Fitting a nanobody to a viral thioredoxin domain

A surface that mixes carboxylates with exposed aromatic rings poses two problems: a binder must replace the water around the charges with polar partners, and it must cover the rings with something nonpolar. The target here, a thioredoxin domain-containing protein from a viral metagenome, has such a site.

Target sequence: MPQPIIEDTISLQAFLDLLKTNQGLIILKFGAEWCGPCKKIEQQVYAGFNQMPMNVQPIIVDVDDSFELYAFLKSKKMVKSIPTLLCYEKGNVSYVPDHVVVGANVDEINTFFQECFNKAKDLLH

Starting nanobody: QVQLQESGGGLVQAGGSLRLSCAASEHIPGVVVEGWFRQAPGKEREFVAAINTKIDTTYYADSVKGRFTISRDNAKRTQYLQMSSLKPEDTAVYYCAAKVASRTRRRSRKFQYWGQGTQVTVSS

In silico complex, binder last:
Amino acid sequence: MPQPIIEDTISLQAFLDLLKTNQGLIILKFGAEWCGPCKKIEQQVYAGFNQMPMNVQPIIVDVDDSFELYAFLKSKKMVKSIPTLLCYEKGNVSYVPDHVVVGANVDEINTFFQECFNKAKDLLH
Amino acid sequence: QVQLQESGGGLVQAGGSLRLSCAASEHIPGVVVEGWFRQAPGKEREFVAAINTKIDTTYYADSVKGRFTISRDNAKRTQYLQMSSLKPEDTAVYYCAAKVASRTRRRSRKFQYWGQGTQVTVSS
């Protein structure tokens, strides 16, 4: 069971602070209530998060509420569109993600979560 | 109390253009998103376009990308949806909406302000 999903508004600074205490993976999912493709993958993303080990911190980022964080990452070209998932591994304290998946393709999202799962398991040992 | 009002709807031939306007009766404090939705008869309301008012980032449904443009005029408290290359499947009632920023409560992400709608009919 991973850490509880963070869904509250998160600032850029709060995100950068979380990176410093990351014990495994931090996984961000960027979306919005009005985003159709985001809704299509919602169940898959939630299932993927819930399958992660205890050293994984899932975060759901609403681009309307957490607009400071989204704008920063977009200005750095780390996020271009929604939905997007970003993964940051333990030891990465920069805004540059270790793994990325963009869009709502089921197979690509499954691959992303499998990569994250394997890495998270490795970091537990 | 605060009202959003759409205008600019009507009948247009396929391939034509319309510009919808959405005016607020007064300033709405804390608005972070202004958007457009549409509802065809017998269908659920669907997202069309949105603009984040803090960073001017725009979003579009795939069905309208490249054909529709959302914009705003802060001085007039008005947002616009420019619709071009219209198709019969764009026929619907179009609603404007506005979202005020959520507090730290994790699930309060809904649009709170809605217009009454304006009919757009695209004939073939």

All structures and outcomes are computed rather than measured, with changes in binding reflecting how a structure prediction model rates each interface. Numbering is sequential along each chain and follows no antibody scheme. Each mutant is built on the incumbent, the best design so far, and edits are always to the binder.

The first mutant is Lys54Arg + Thr57Ala, in CDR2. By the model's reckoning, it is a weaker binder than the starting design. It keeps one positive charge and trims a small polar side chain, but neither design can be placed reliably on the target, so contacts cannot explain the difference. Both edits are dropped.

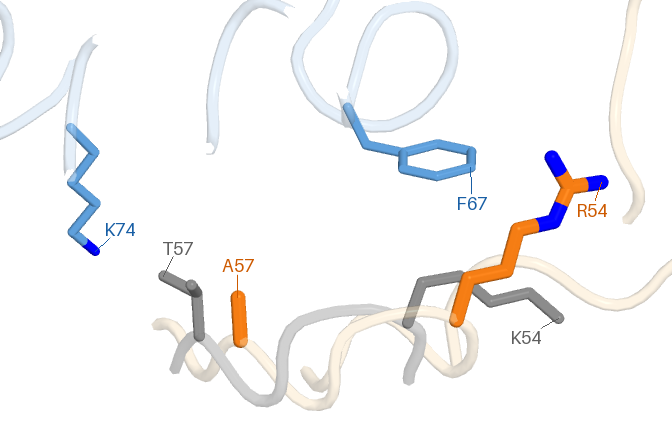
Lys54Arg + Thr57Ala, with old side chains in gray, new ones in orange, and target Phe67 and Lys74 in blue. Throughout, dashed lines are the polar contacts of just the one model drawn; the text follows the consensus of the predictions, so the two can differ.

Ala101Pro, in CDR3, shows a predicted gain in affinity. The nanobody now takes a definite position, with Pro101 against target Phe67. Proline rings sit well on aromatic faces and restrict the backbone, and either property may help. This mutant becomes the incumbent.

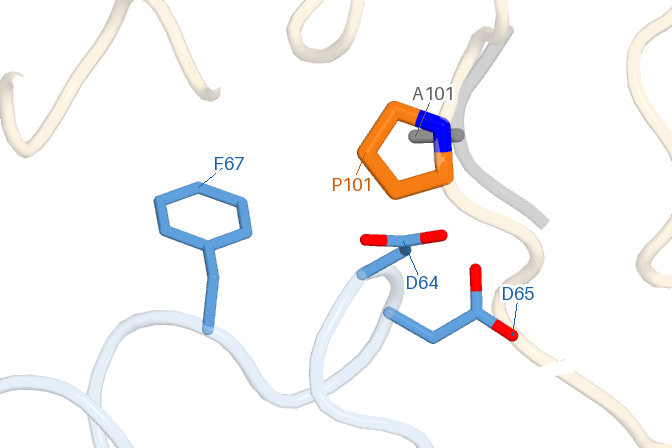
Ala101Pro, with target Asp64, Asp65 and Phe67.

After Thr53Trp + Thr57Ile, in CDR2, modelled binding moves sharply upward. Thr57 only grazes target Lys74, whereas Ile57 lies against Tyr70, Ala71 and Lys74 on a target helix. Binder Ile55, Tyr59 and Arg109 also gain contacts, although the salt bridge from binder Lys99 to target Asp65 is lost. Position 53 makes no lasting contact before or after, so nonpolar packing by isoleucine is the likelier cause, though the edits are not tested apart. Both are carried forward.

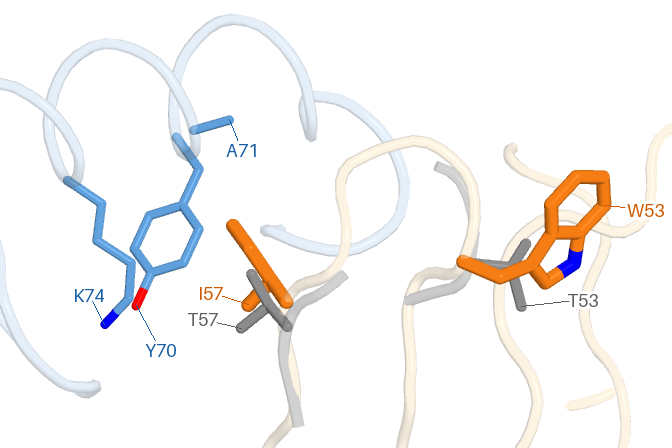
Thr53Trp + Thr57Ile, with target Tyr70, Ala71 and Lys74.

Lys54Arg + Ser108Asn is, by the model's reckoning, a stronger binder than the incumbent. Arg54 rests on target Phe67, where lysine had no stable contact, while CDR3 position 108 stays unengaged. The nanobody shifts: its Asn52 hydrogen-bonds to target Asp64 and its Ile55 reaches target Val63 and Tyr70, as its Ile57 leaves Ala71 and Lys74 and its Tyr59 leaves Val63. Lys54Arg also appears in the weaker first mutant, so an edit is hard to judge from one combination. Both edits join the incumbent.

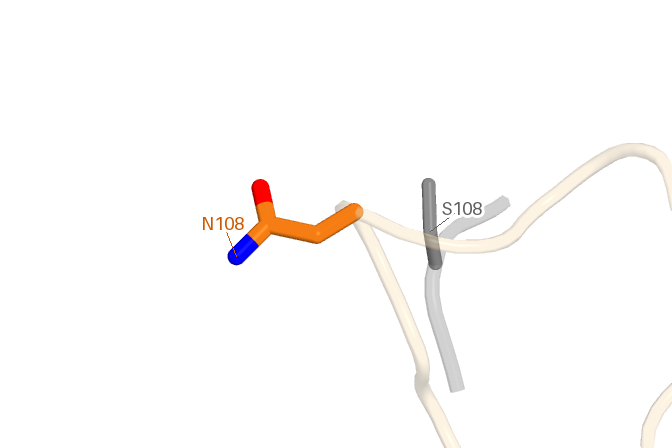
Ser108Asn, with no target residue near enough to draw.

Arg105Tyr, in CDR3, shows a large predicted loss in affinity. Arg105 lies along target Glu7, forms a salt bridge with it, and makes a backbone hydrogen bond to target Asp8. Tyrosine keeps only the packing, and binder Ile55 also loses its hold on target Ala71 and Lys74. A neutral ring appears to be a poor substitute for a cation beside this acidic loop.

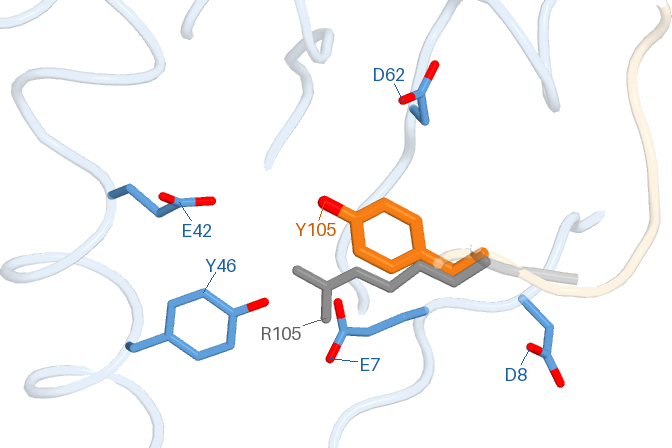
Arg105Tyr, with target Glu7, Asp8, Glu42, Tyr46 and Asp62.

With Asn52Asp + Tyr59Phe, in CDR2, computed binding falls steeply, and the complex becomes uncertain. In the incumbent, both residues hydrogen-bond to target Asp64. Aspartate puts a negative charge beside that carboxylate, and phenylalanine lacks the donating hydroxyl. Either change could account for the loss.

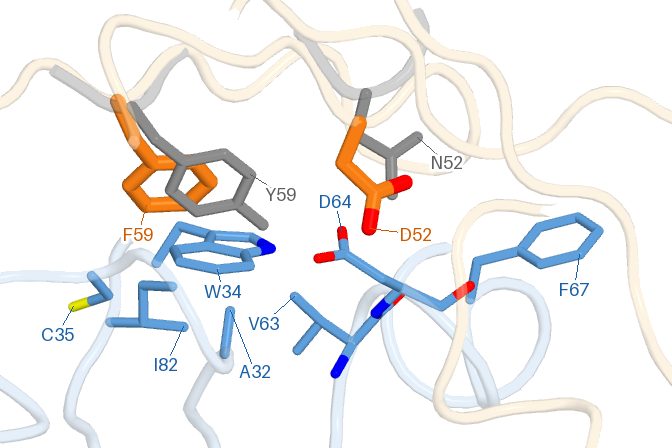
Asn52Asp + Tyr59Phe laid onto the incumbent's pose, with target residues including Trp34, Cys35 and Asp64.

The model rates Tyr59Val + Phe111Leu a much weaker binder and finds no dependable placement for it. Besides its hydrogen bond, Tyr59 fits against target Ala32, Trp34, Cys35 and Asp64, while Phe111 in CDR3 also meets Trp34. Smaller aliphatic side chains probably leave that tryptophan poorly covered, though the share of each edit is unknown.

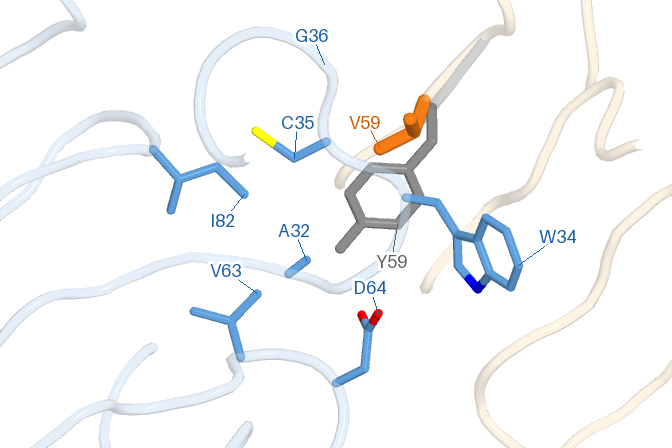
Tyr59Val laid onto the incumbent's pose, with target residues including Ala32, Trp34, Cys35 and Asp64.

Asn52Asp + Lys99Leu brings a large drop in predicted affinity, again without a settled complex. The incumbent engages target Asp64 through Asn52, and its CDR3 Lys99 once more forms the salt bridge to target Asp65. Adding an acid and removing a base plausibly turns attraction to these aspartates into repulsion. Both mutants containing Asn52Asp fare badly, but neither isolates it.

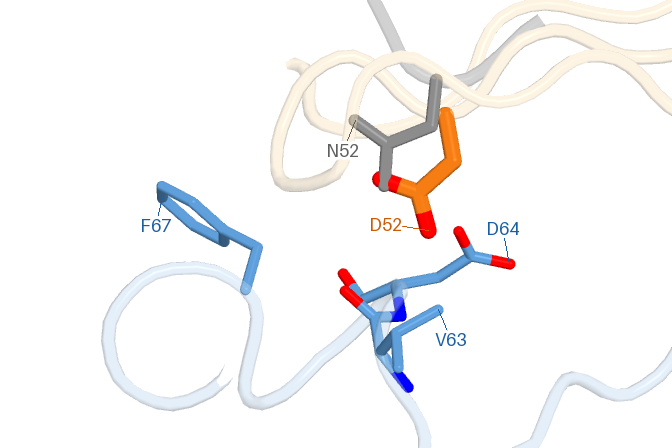
Asn52Asp laid onto the incumbent's pose, with target Val63, Asp64 and Phe67.

After Arg103Tyr + Arg105Tyr, modelled binding moves far downward, and the docking is no longer reliable. Arg103 bonds to target Thr9 backbone to backbone, which tyrosine could in principle also do. Losing the salt bridge to target Glu7 may be explanation enough, since Arg105Tyr is costly alone.

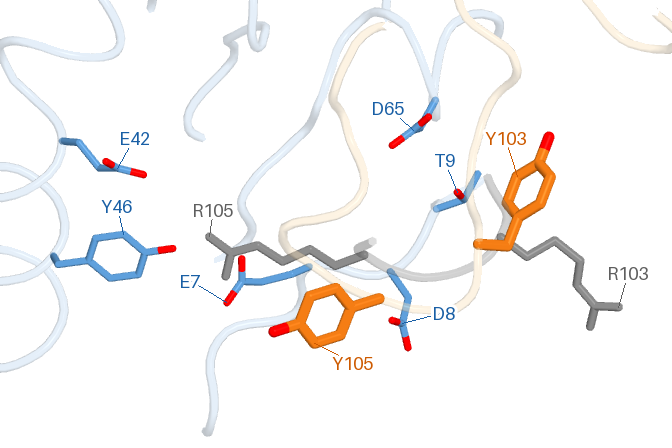
Arg103Tyr + Arg105Tyr, with target residues including Glu7, Asp8 and Thr9.

Val32Trp + Pro101Asp is predicted to be a far weaker binder, with no clear position on the target. Val32 in CDR1 and Pro101 both touch target Phe67, and the proline also rests on target Asp65. Tryptophan may be too bulky here, while aspartate would set one carboxylate against another.

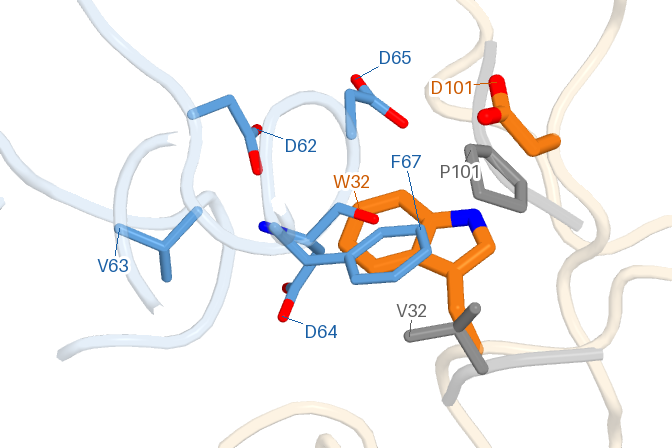
Val32Trp + Pro101Asp laid onto the incumbent's pose, with target residues including Asp64, Asp65 and Phe67.

Arg105Val registers a loss in computed affinity. Like tyrosine, valine still touches target Glu7 but gives up the salt bridge and the bond to Asp8, which suggests that packing alone is insufficient. The penalty is smaller than with tyrosine, perhaps because binder Ile55 keeps its contacts.

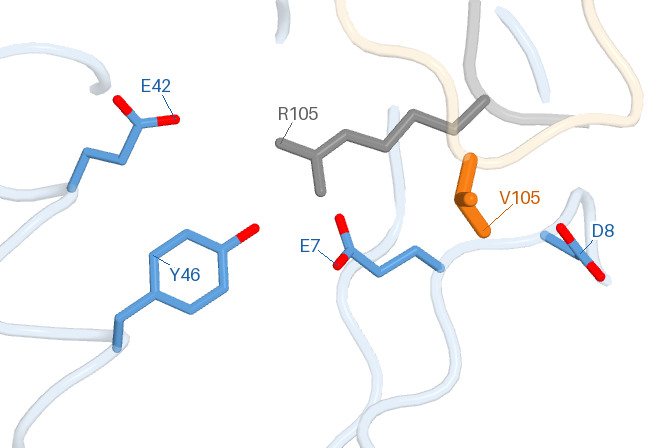
Arg105Val, with target Glu7, Asp8, Glu42 and Tyr46.

With Pro101Ile + Arg105His, predicted binding drops sharply, leaving no trustworthy arrangement. Isoleucine is nonpolar but lacks the rigid ring that sits on target Asp65 and Phe67. Histidine is shorter than arginine and mostly uncharged, so it is unlikely to preserve the bridge to target Glu7.

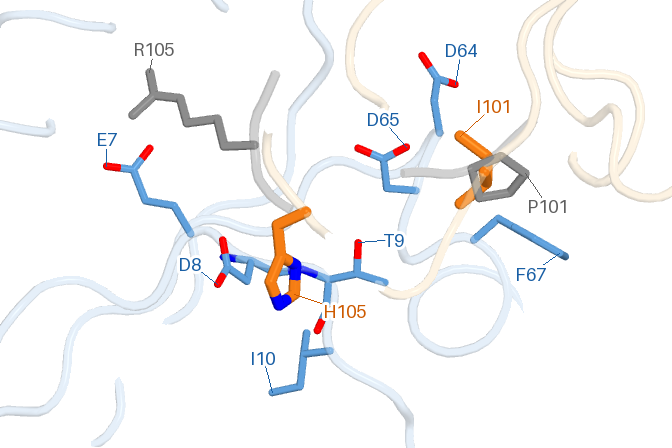
Pro101Ile + Arg105His laid onto the incumbent's pose, with target residues including Glu7, Asp8, Asp65 and Phe67.

By the model's reckoning, Lys99Gly is a much weaker binder than the incumbent. Removing the side chain removes its salt bridge to target Asp65. Binder Arg109 picks up that aspartate and adds a backbone hydrogen bond to target Glu33, yet this does not compensate. The placement of the charge may matter, or glycine may loosen CDR3.

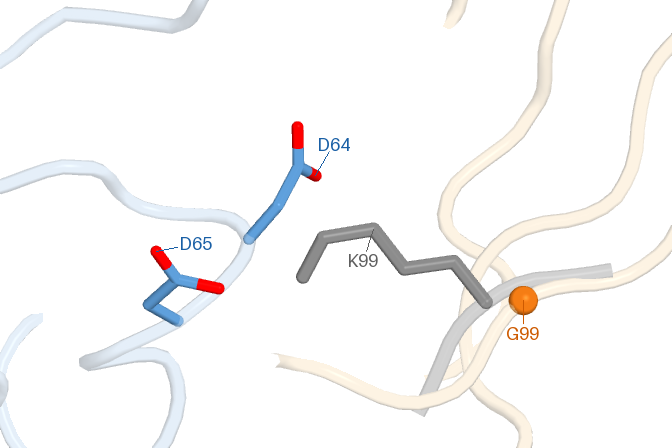
Lys99Gly, with target Asp64 and Asp65.

Tyr59Ser + Arg107Tyr shows a large loss in modelled affinity. Ser59 touches target Cys35 and Ile82 and bonds to the Ile82 backbone, but lacks tyrosine's contacts with Ala32, Trp34 and Asp64. In CDR3, Tyr107 merely brushes target Glu33, where arginine had no regular partner. The nanobody shifts, gaining contacts around target Trp34, Gly36 and Pro37, while its Val32 leaves Phe67, its Val33 leaves Asp64 and its Phe37 leaves Trp34. The missing ring at 59 is the likelier cause, though unproven.

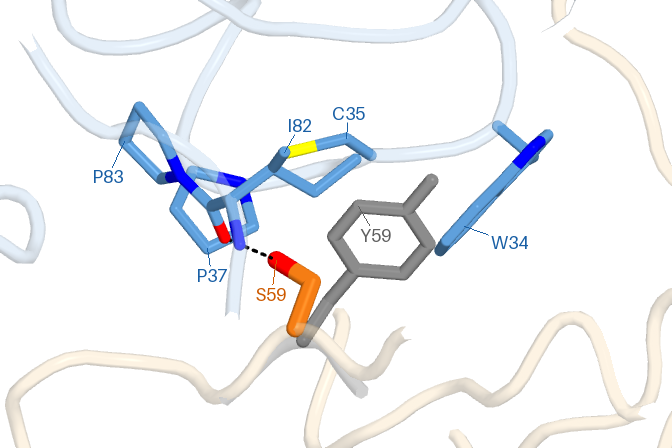
Tyr59Ser, with the old binder laid onto the new pose and target Trp34, Cys35, Pro37, Ile82 and Pro83.

After Pro101Asn + Thr104Lys, computed binding moves steeply downward, and the model cannot dock the nanobody with confidence. Thr104 only skims target Asp8 and Thr9, so losing proline's fit against target Phe67 seems the better explanation. Every replacement of Pro101 comes with a second edit, however, so its cost remains an inference.

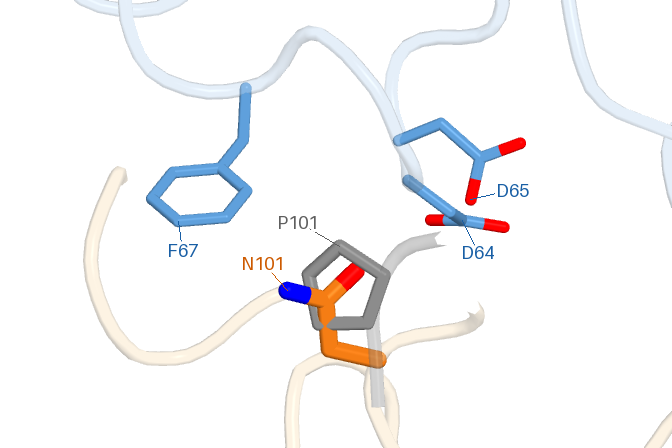
Pro101Asn, with target Asp64, Asp65 and Phe67.

The best design is therefore the fourth mutant, carrying Thr53Trp + Lys54Arg + Thr57Ile + Ala101Pro + Ser108Asn. It is predicted to bind far better than the start, through a confidently modelled interface.

Final sequence: QVQLQESGGGLVQAGGSLRLSCAASEHIPGVVVEGWFRQAPGKEREFVAAINWRIDITYYADSVKGRFTISRDNAKRTQYLQMSSLKPEDTAVYYCAAKVPSRTRRRNRKFQYWGQGTQVTVSS

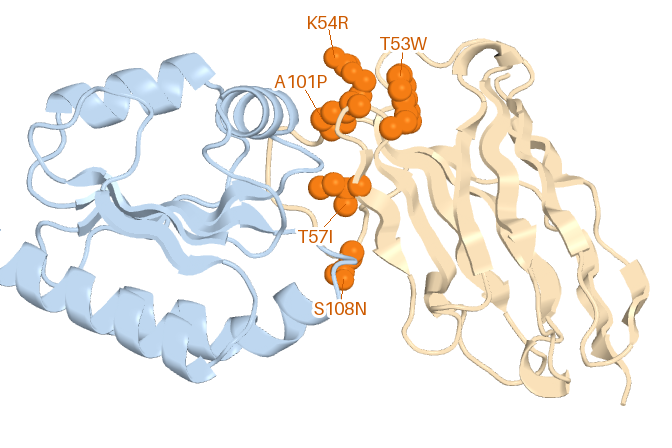
The final complex, with the target in pale blue, the binder in pale orange, and side chains that differ from the start as orange spheres.

The predictions favor a binder that gives the target's acids specific partners: Arg105 for Glu7, Lys99 for Asp65, and the neutral donors Asn52 and Tyr59 for Asp64. They also favor fitted cover for the nonpolar surfaces. Binder Pro101, Val32 and Arg54 gather around target Phe67, and Ile55 and Ile57 lie against the helix at target Tyr70. Binder Tyr59 and Phe111, with framework Phe37 and Phe47, supply aromatic rings around target Trp34. Single edits give the firmest support to proline at 101, lysine at 99 and arginine at 105, while Trp53 and Asn108 have no demonstrated role. The changes to avoid, on these predictions, are removing the paired positive charges, placing acids beside the target's aspartates, and shrinking the rings around its tryptophan.